Shaping a minibinder for a putative pre-16S rRNA nuclease

A phenylalanine on a loop marks one edge of the binding site on this target, a putative pre-16S rRNA nuclease from Bacillota. The binder has 67 residues in two helices. All structures and binding effects here are model predictions, and experiments might show otherwise.

Target sequence: MRIMGLDLGTRTIGVAVSDETGFIARGVETIRRKGLENDLNRLTELVEAEEVGQFVLGYPKNMNGSIGDRARASEEFKTILEERFPSIPVVLWDERLSTVAAEKVLIEADLQRKKRKKIIDMMAAVVILQNYLDSPRRK

Starting binder: DLEEEVRIKAREYIQFFLEVAEEAIRDDDGDDAEEIIRILLILLENMIGNLIENFREELREERRRRR

Folding the sequences together gives this model.
């Protein structure tokens, strides 16, 4: 079974998946958000196609460790995923531990072009998932 | 072994980077490809840096076990 990494945005969801051994992360796509049911339907298709057995969801805390609006959105989305996919555990992954990557992703959010944003959002999901796969803390 | 795992991961990161970069260039007709490539290089540098730090941590742990 594969692990799926998710980068939750207000307008997009970046998607990456691991190989079957949890060694390497690859980008899959960027979902354009069109309402929760449409988003979940697309995720269901990808979960089935990639045979996903775990989610890793980015958890963007503030740099001081406090919980802001984006982190709360991830907590809520975790609950939604658990309800839709009750057999698939969801891990929140604290993006602060990858501060350089998170900082550079935020810089790129200011470069607002549709096709470039899709590539960058997908790559953010890859960075999130790969950091999880490489970390001793994933246990 | 640990060195082989690092070598394989580094190759896979670079290969994936090239695939994404080529797609960005193919879909672009101007200055945006350069900016996208620059951003991708920053992300790749981060991924490689994390890989090296994890490798160093694993080596330190292995040395402790042998002593």
């Amino acid at each position: 079974m594969r692990i799926m990494g998710l980068d939750l945005g207000t307008r997009t969801i970046g998607v990456a998946v691991s190989d079957e051994t949890g060694f390497i992360a690859r980008g899959v796509e960027t979902i354009r958000r069109k309402g929760l049911e449409n988003d979940l339907n697309r995720l269901t298709e990808l979960v089935e196609a990639e045979e996903v057995g775990q989610f890793v969801l980015g958890y963007p805390k503030n740099m001081n460790g406090s919980i802001g609006d984006r982190a709360r959105a991830s907590e809520e989305f975790k609950t939604i995923l658990e309800e839709r996919f009750p057999s698939i555990p969801v891990v929140l992954w604290d993006e602060r531990l990858s501060t350089v990557a998170a900082e550079k992703v935020l810089i790129e959010a200011d470069l607002q072009r549709k096709k470039r944003k899709k590539i960058i959002d997908m790559m953010a999901a890859v960075v999130i998932l790969q950091n999880y796969l490489d970390s001793p803390r994933r246990k | 072994d640990l060195e082989e795992e690092v070598r394989i991961k580094a190759r896979e990161y670079i290969q994936f980077f090239l695939e994404v970069a080529e797609e960005a260039i193919r879909d672009d007709d101007g200055d945006d490809a350069e900016e996208i490539i620059r951003i991708l290089l920053i992300l790749l540098e981060n991924m490689i840096g994390n890989l090296i730090e994890n490798f160093r941590e694993e080596l330190r742990e292995e040395r402790r076990r042998r002593r």

That phenylalanine, target F23, meets E5, I8 and K9 of the binder's first helix. The second helix lies against target I120, M123 and V127. Swaps always name binder residues, and they carry forward only when a variant improves on the best design so far.

Problem: Can the D32E variant out-bind the starting design?

Solution: No, it is predicted to fall short. Binder D32, in the second helix, has no steady target contact, yet with glutamate the binder cannot be placed reliably. The contacts do not explain why.

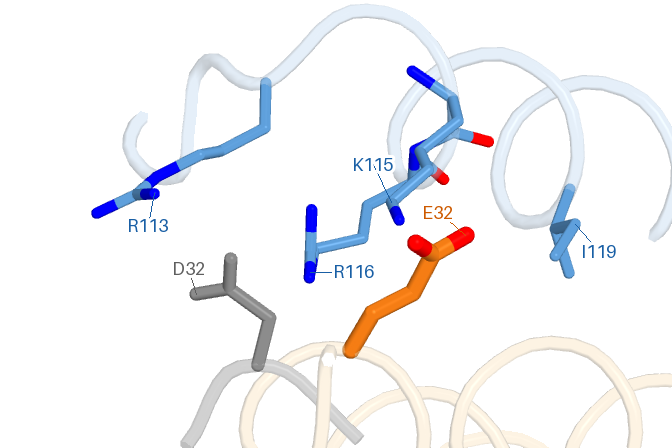
D32E overlaid on the earlier pose, with the old side chain gray, the new one orange, and target R113, K115, R116 and I119 blue. In every panel, a dashed line is a polar contact in that particular model; the description keeps to bonds found in a majority of the models.

Problem: True or false: Y13E/E19D/N46T weakens binding.

Solution: True, predicted binding weakens, and the pose becomes uncertain. Binder Y13 had rested against target I24 and hydrogen-bonded to Q130 and D134. Binder E19 had paired with target R26, and binder N46 had touched target A101. Replacing a ring with an acid beside target D134 may be costly, but no swap is tested alone.

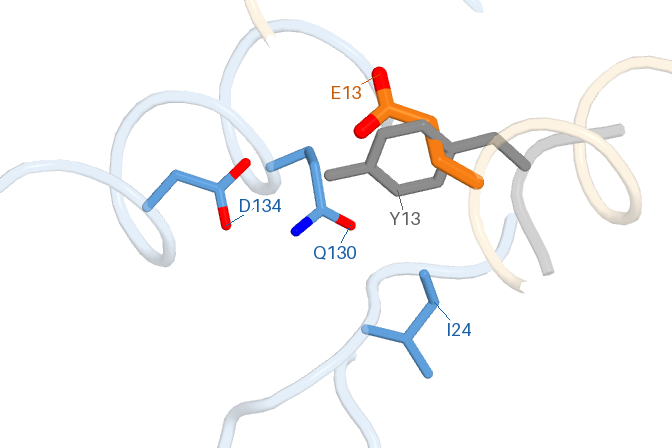
Y13E overlaid on the earlier pose, with target I24, Q130 and D134.

Problem: Is D27A/D28S/I42G an upgrade for binding?

Solution: No, it is a predicted downgrade, with no dependable pose. Binder D27 and D28, around the turn between helices, had no lasting contacts, while I42 leaned on target K104. Glycine removes that side chain and may loosen the helix, though its share of the loss is unknown.

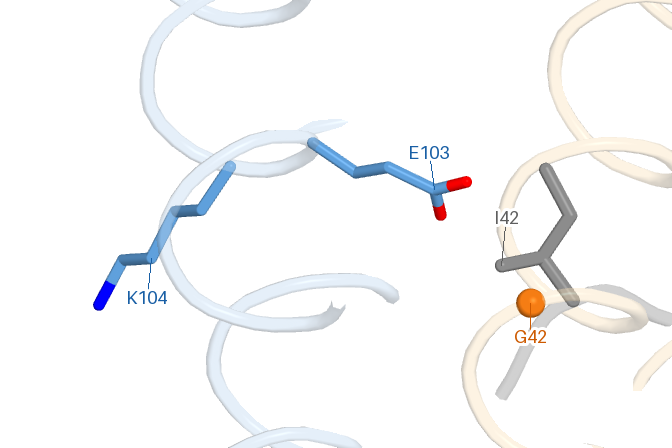
I42G with target E103 and K104.

Problem: Is K9H/E35Q/I39L likely to harm binding?

Solution: Yes, harm is predicted, and the binder's placement is unclear. Binder K9 had touched target F23 and formed a salt bridge with D134, while binder E35 and I39 met target L111 and I120, respectively. Histidine, shorter and mostly neutral, may not sustain the bridge, but the other swaps could also matter.

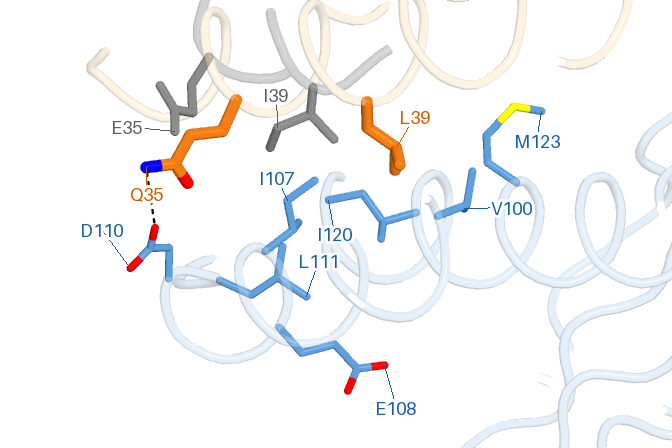
I39L and E35Q with target I107, D110, L111 and I120.

Problem: V20Q/D32E/N54S would impair recognition of the target. True?

Solution: True, modelled recognition suffers, and no clear pose emerges. Binder V20 had made nonpolar contact with target M123, and binder N54 had hydrogen-bonded to the backbone of target D134. D32E is already unfavorable alone, so this says little about its companions.

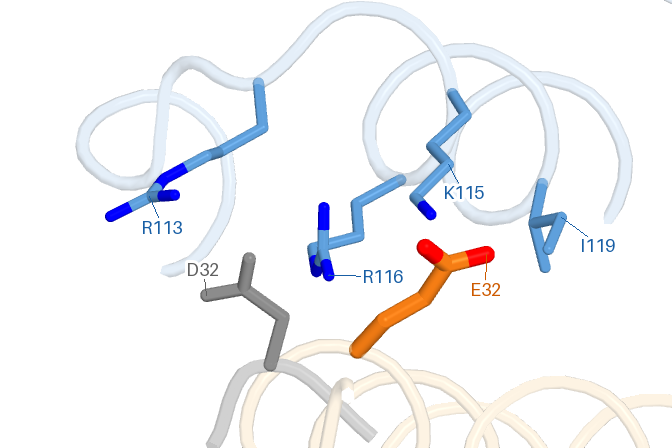
D32E overlaid on the earlier pose, with target R113, K115, R116 and I119.

Problem: Can E12I out-bind the starting design?

Solution: No, the prediction is a tie. Both side chains lie against target I24 from the first helix, suggesting that glutamate's carbon stem already suffices there. A hydrogen bond appears between binder N46 and target N131 without a clear net benefit.

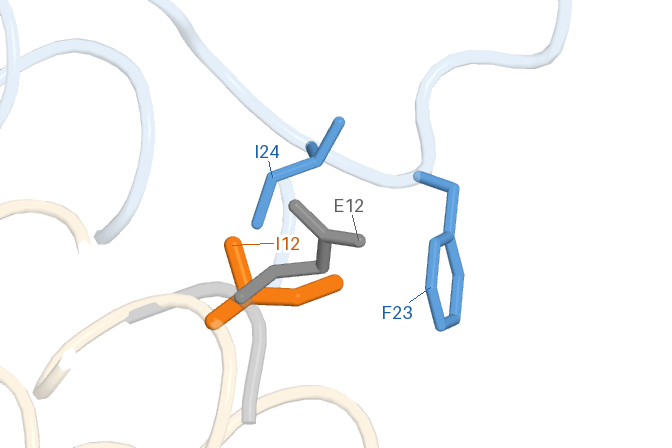
E12I with target F23 and I24.

Problem: True or false: K9R/F16Q/D27Q makes a weaker binder.

Solution: False, predicted binding strengthens, and this becomes the best design so far. In the first helix, F16 had contacted target M123 and V126. Glutamine keeps the M123 contact and hydrogen-bonds to the backbone of target A25 and G27, plausibly satisfying polar strand groups that a phenyl ring cannot.

Binder R9 keeps lysine's partners, and Q27 grazes target I119. Binder N46 gains a hydrogen bond to target N131, and binder M47 reaches target V126. All three swaps carry forward, with the credit unresolved.

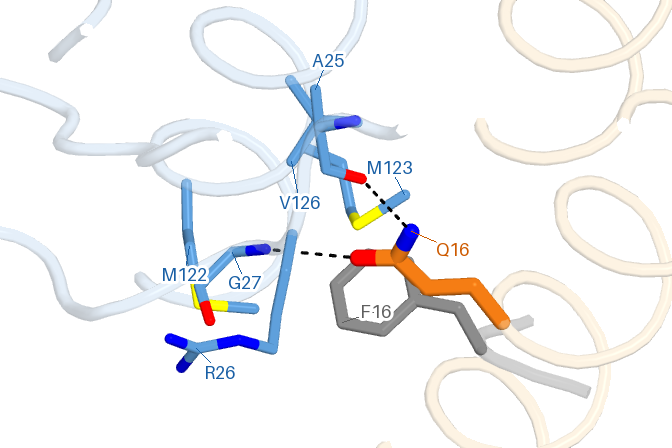
F16Q with target A25, R26, G27, M123 and V126.

Problem: Is R9F/I36Q/I42A an upgrade over the best design so far?

Solution: No, it is a computed downgrade. Binder F9 still touches target F23 but cannot form the salt bridge to D134. Binder Q36 retains contact with target K117 and I120, while the small A42 no longer reaches target E103.

Elsewhere, binder L40 gains target I120, but binder I8 loses target F23, and binder Y13 loses target I24 and its hydrogen bond to Q130. The damage may therefore be spread across both helices.

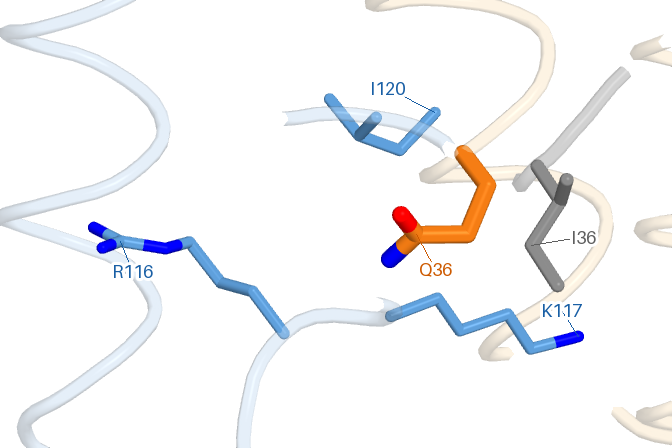
I36Q with target R116, K117 and I120.

Problem: Is I8Y/Q16M/I39H likely to be harmful?

Solution: Yes, predicted binding drops sharply, leaving no trustworthy pose. Methionine cannot reproduce the hydrogen bonds from binder Q16 to the target strand. Rings also replace binder I8, against target F23, and binder I39, against target I107 and I120. Lost bonds and poor fit could both contribute.

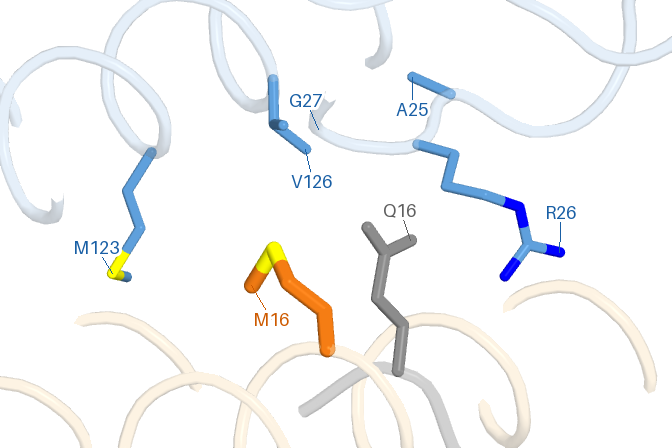
Q16M with target A25, G27, M123 and V126.

Problem: E12D/Y13H/L51S would impair recognition. True?

Solution: True, predicted recognition is far poorer, and the pose is unresolved. Binder E12 and Y13 had both covered target I24, whereas binder L51 only brushed target D134. The shorter replacements may uncover I24 and miss the tyrosine's hydrogen-bond partners, target Q130 and D134.

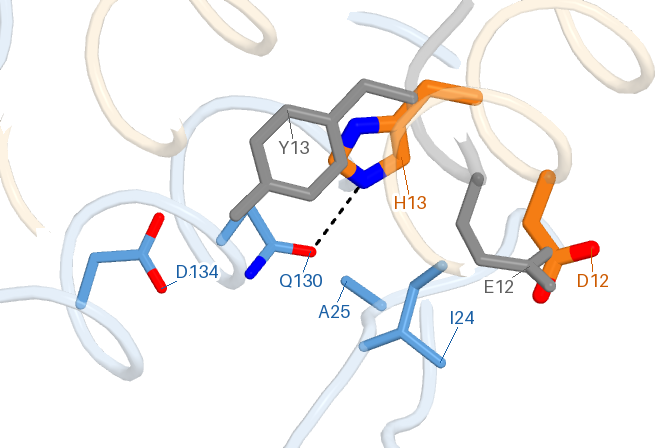
Y13H and E12D with target I24, A25, Q130 and D134.

Problem: Can Y13H/E35Y/N50T out-bind the best design so far?

Solution: No, it falls far short in the prediction and finds no convincing placement. Removing binder E35's charge near target D110 might seem useful, but the variant also replaces binder Y13 and N50, the latter hydrogen-bonded to target N131. A second large loss involving Y13H casts suspicion on that swap without isolating it.

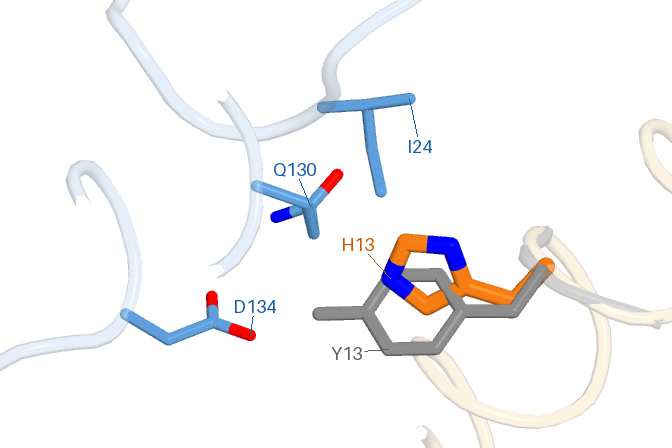
Y13H overlaid on the earlier pose, with target I24, Q130 and D134.

Problem: True or false: R9K weakens binding.

Solution: False, computed binding strengthens, making this the best design so far. The restored lysine keeps the contact with target F23 and the bridge to D134, and also touches I24. Its slimmer tip may fit this loop better. Elsewhere, binder E35 leaves target D110, while binder I39 and N46 lose target I107 and V100, respectively. The earlier gain thus probably comes from F16Q, D27Q or both.

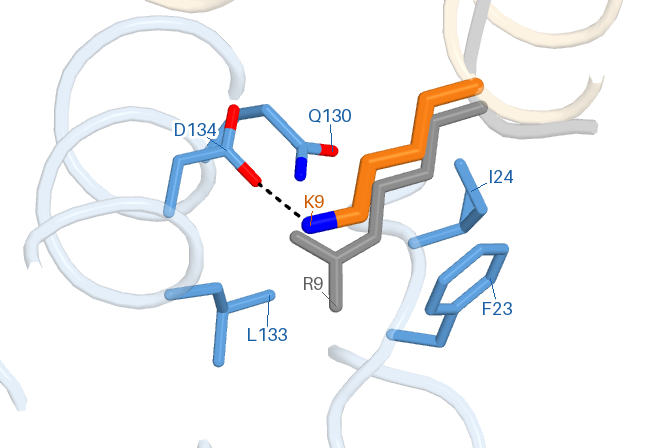
R9K with target F23, I24 and D134.

Problem: Is L43M/N54S/E58R an upgrade for binding?

Solution: Yes, it is a predicted upgrade, and all three second-helix swaps carry forward. Binder L43 had touched target M123 and V127, and the longer, flexible methionine adds target V100 and A124. Binder S54 keeps the hydrogen bond to target D134's backbone but loses P136, and binder position 58 gives up a faint contact with D134.

Binder D32 and I39 pick up target Q112 and I107, respectively, though binder V20 loses target I119 and binder E35 again nears target D110. Better filling of the nonpolar patch is a plausible cause, but L43M is not tested separately.

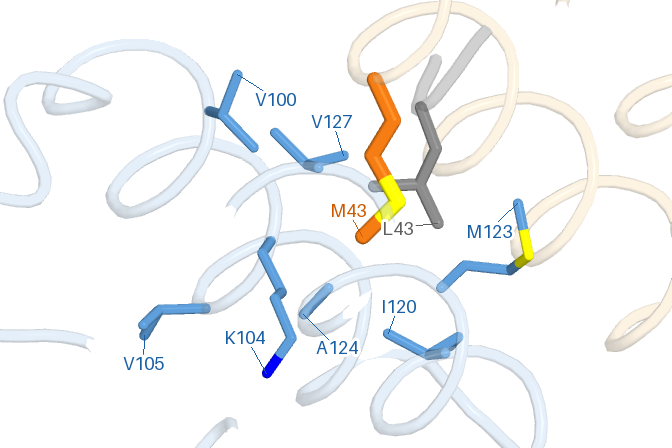
L43M with target V100, M123, A124 and V127.

Problem: Is I39E likely to harm binding?

Solution: Yes, it is expected to be harmful. Binder I39 had nestled against target I107 and I120, whereas glutamate meets target L111 and I120. Placing a charge among these nonpolar groups probably costs more than is recovered from a new salt bridge between binder D32 and target K117.

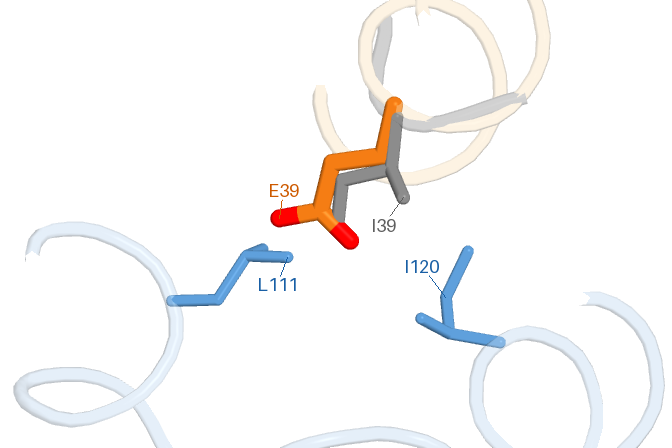
I39E with target L111 and I120, the old binder overlaid on the new pose.

Problem: Q16M/D32E/I39E would impair recognition. True?

Solution: True, modelled recognition declines. Binder M16 touches target M123 and V126 but lacks the strand hydrogen bonds. Binder D32 by now hydrogen-bonds to the backbone of target Q112 and R113, whereas E32 only skims target K115 and R116. Binder E39 puts a charge against target I107 and I120, and binder E12 loses its salt bridge to target R26. Any of these changes could contribute.

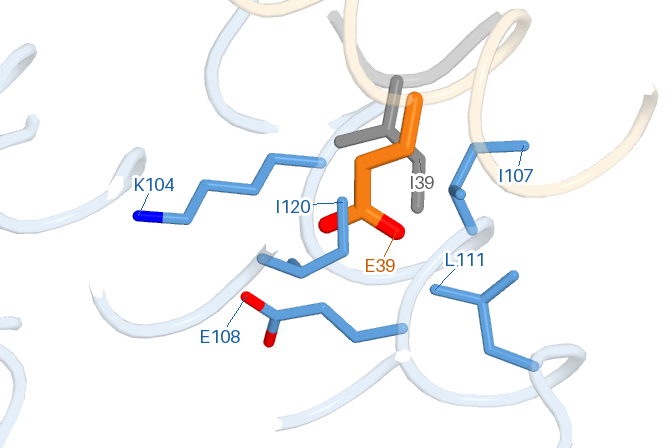
I39E with target K104, I107, L111 and I120.

Problem: Can E23V out-bind the best design so far?

Solution: No, they are predicted to tie, so E23 stays. This first-helix glutamate has no persistent partner, and valine only just reaches target I119, apparently too lightly to matter. Binder E35 also moves away from target D110, with no evident reward.

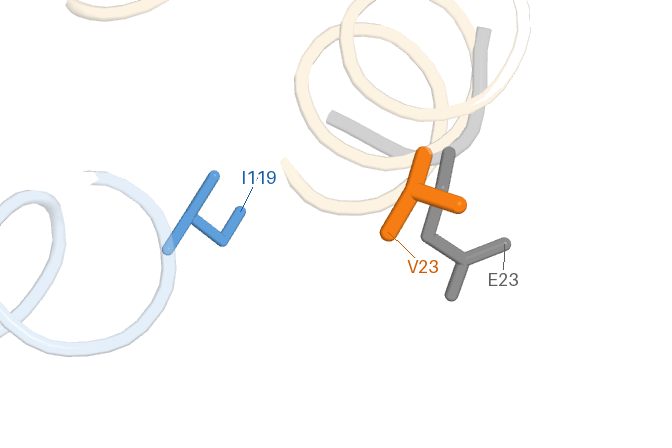
E23V with target I119.

Problem: True or false: D29G makes a weaker binder.

Solution: False; predicted binding barely shifts, and D29 stays. Neither residue at this binder loop position holds on to the target, which may explain the tolerance. Binder D32 and I36 lose packing against target Q112 and R116, respectively, at little apparent cost.

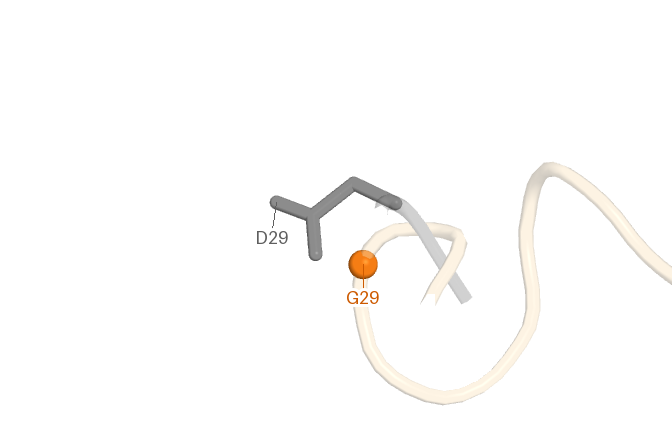
D29G, the old binder overlaid on the new pose, with no target residue close enough to draw.

The best design overall carries F16Q/D27Q/L43M/N54S/E58R. It is predicted to bind far better than the start, with a confidently modelled interface.

Final binder: DLEEEVRIKAREYIQQFLEVAEEAIRQDDGDDAEEIIRILLIMLENMIGNLIESFRERLREERRRRR

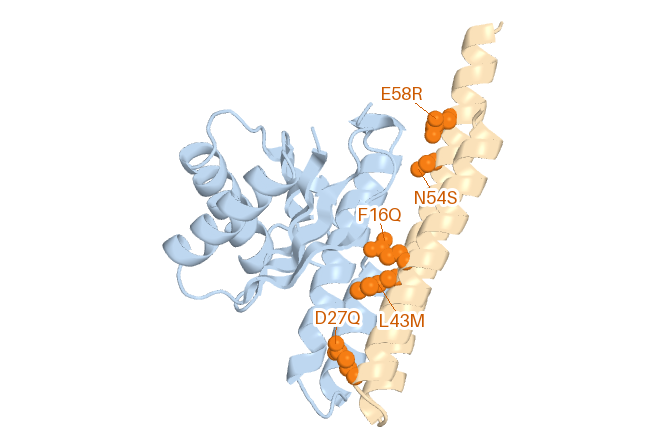
The final complex, with the target pale blue, the binder pale orange and side chains that differ from the start as orange spheres.

On the binder's first helix, the predictions favor side chains that combine packing with polar bonds. Lysine at 9 spans target F23, I24 and D134, and beats arginine in a direct comparison. Tyrosine at 13 reaches target Q130 and D134, and glutamine at 16 bonds to the target strand, although the evidence for both comes from combined swaps.

On the second helix, they favor a nonpolar center: isoleucine at 39 against target I107 and I120, and probably methionine at 43 among target V100, M123, A124 and V127. Short polar residues flank it, with binder D32 bonding to the target loop at Q112 and R113, binder N46 and N50 to target N131, and binder S54 to target D134. Binder positions 12, 23 and 29 each tolerate a swap without gain. The predictions argue against glutamate at 32 or 39 and, less directly, against giving up the positive charge at 9, the tyrosine at 13, the amide at 16 or the bulk at 42.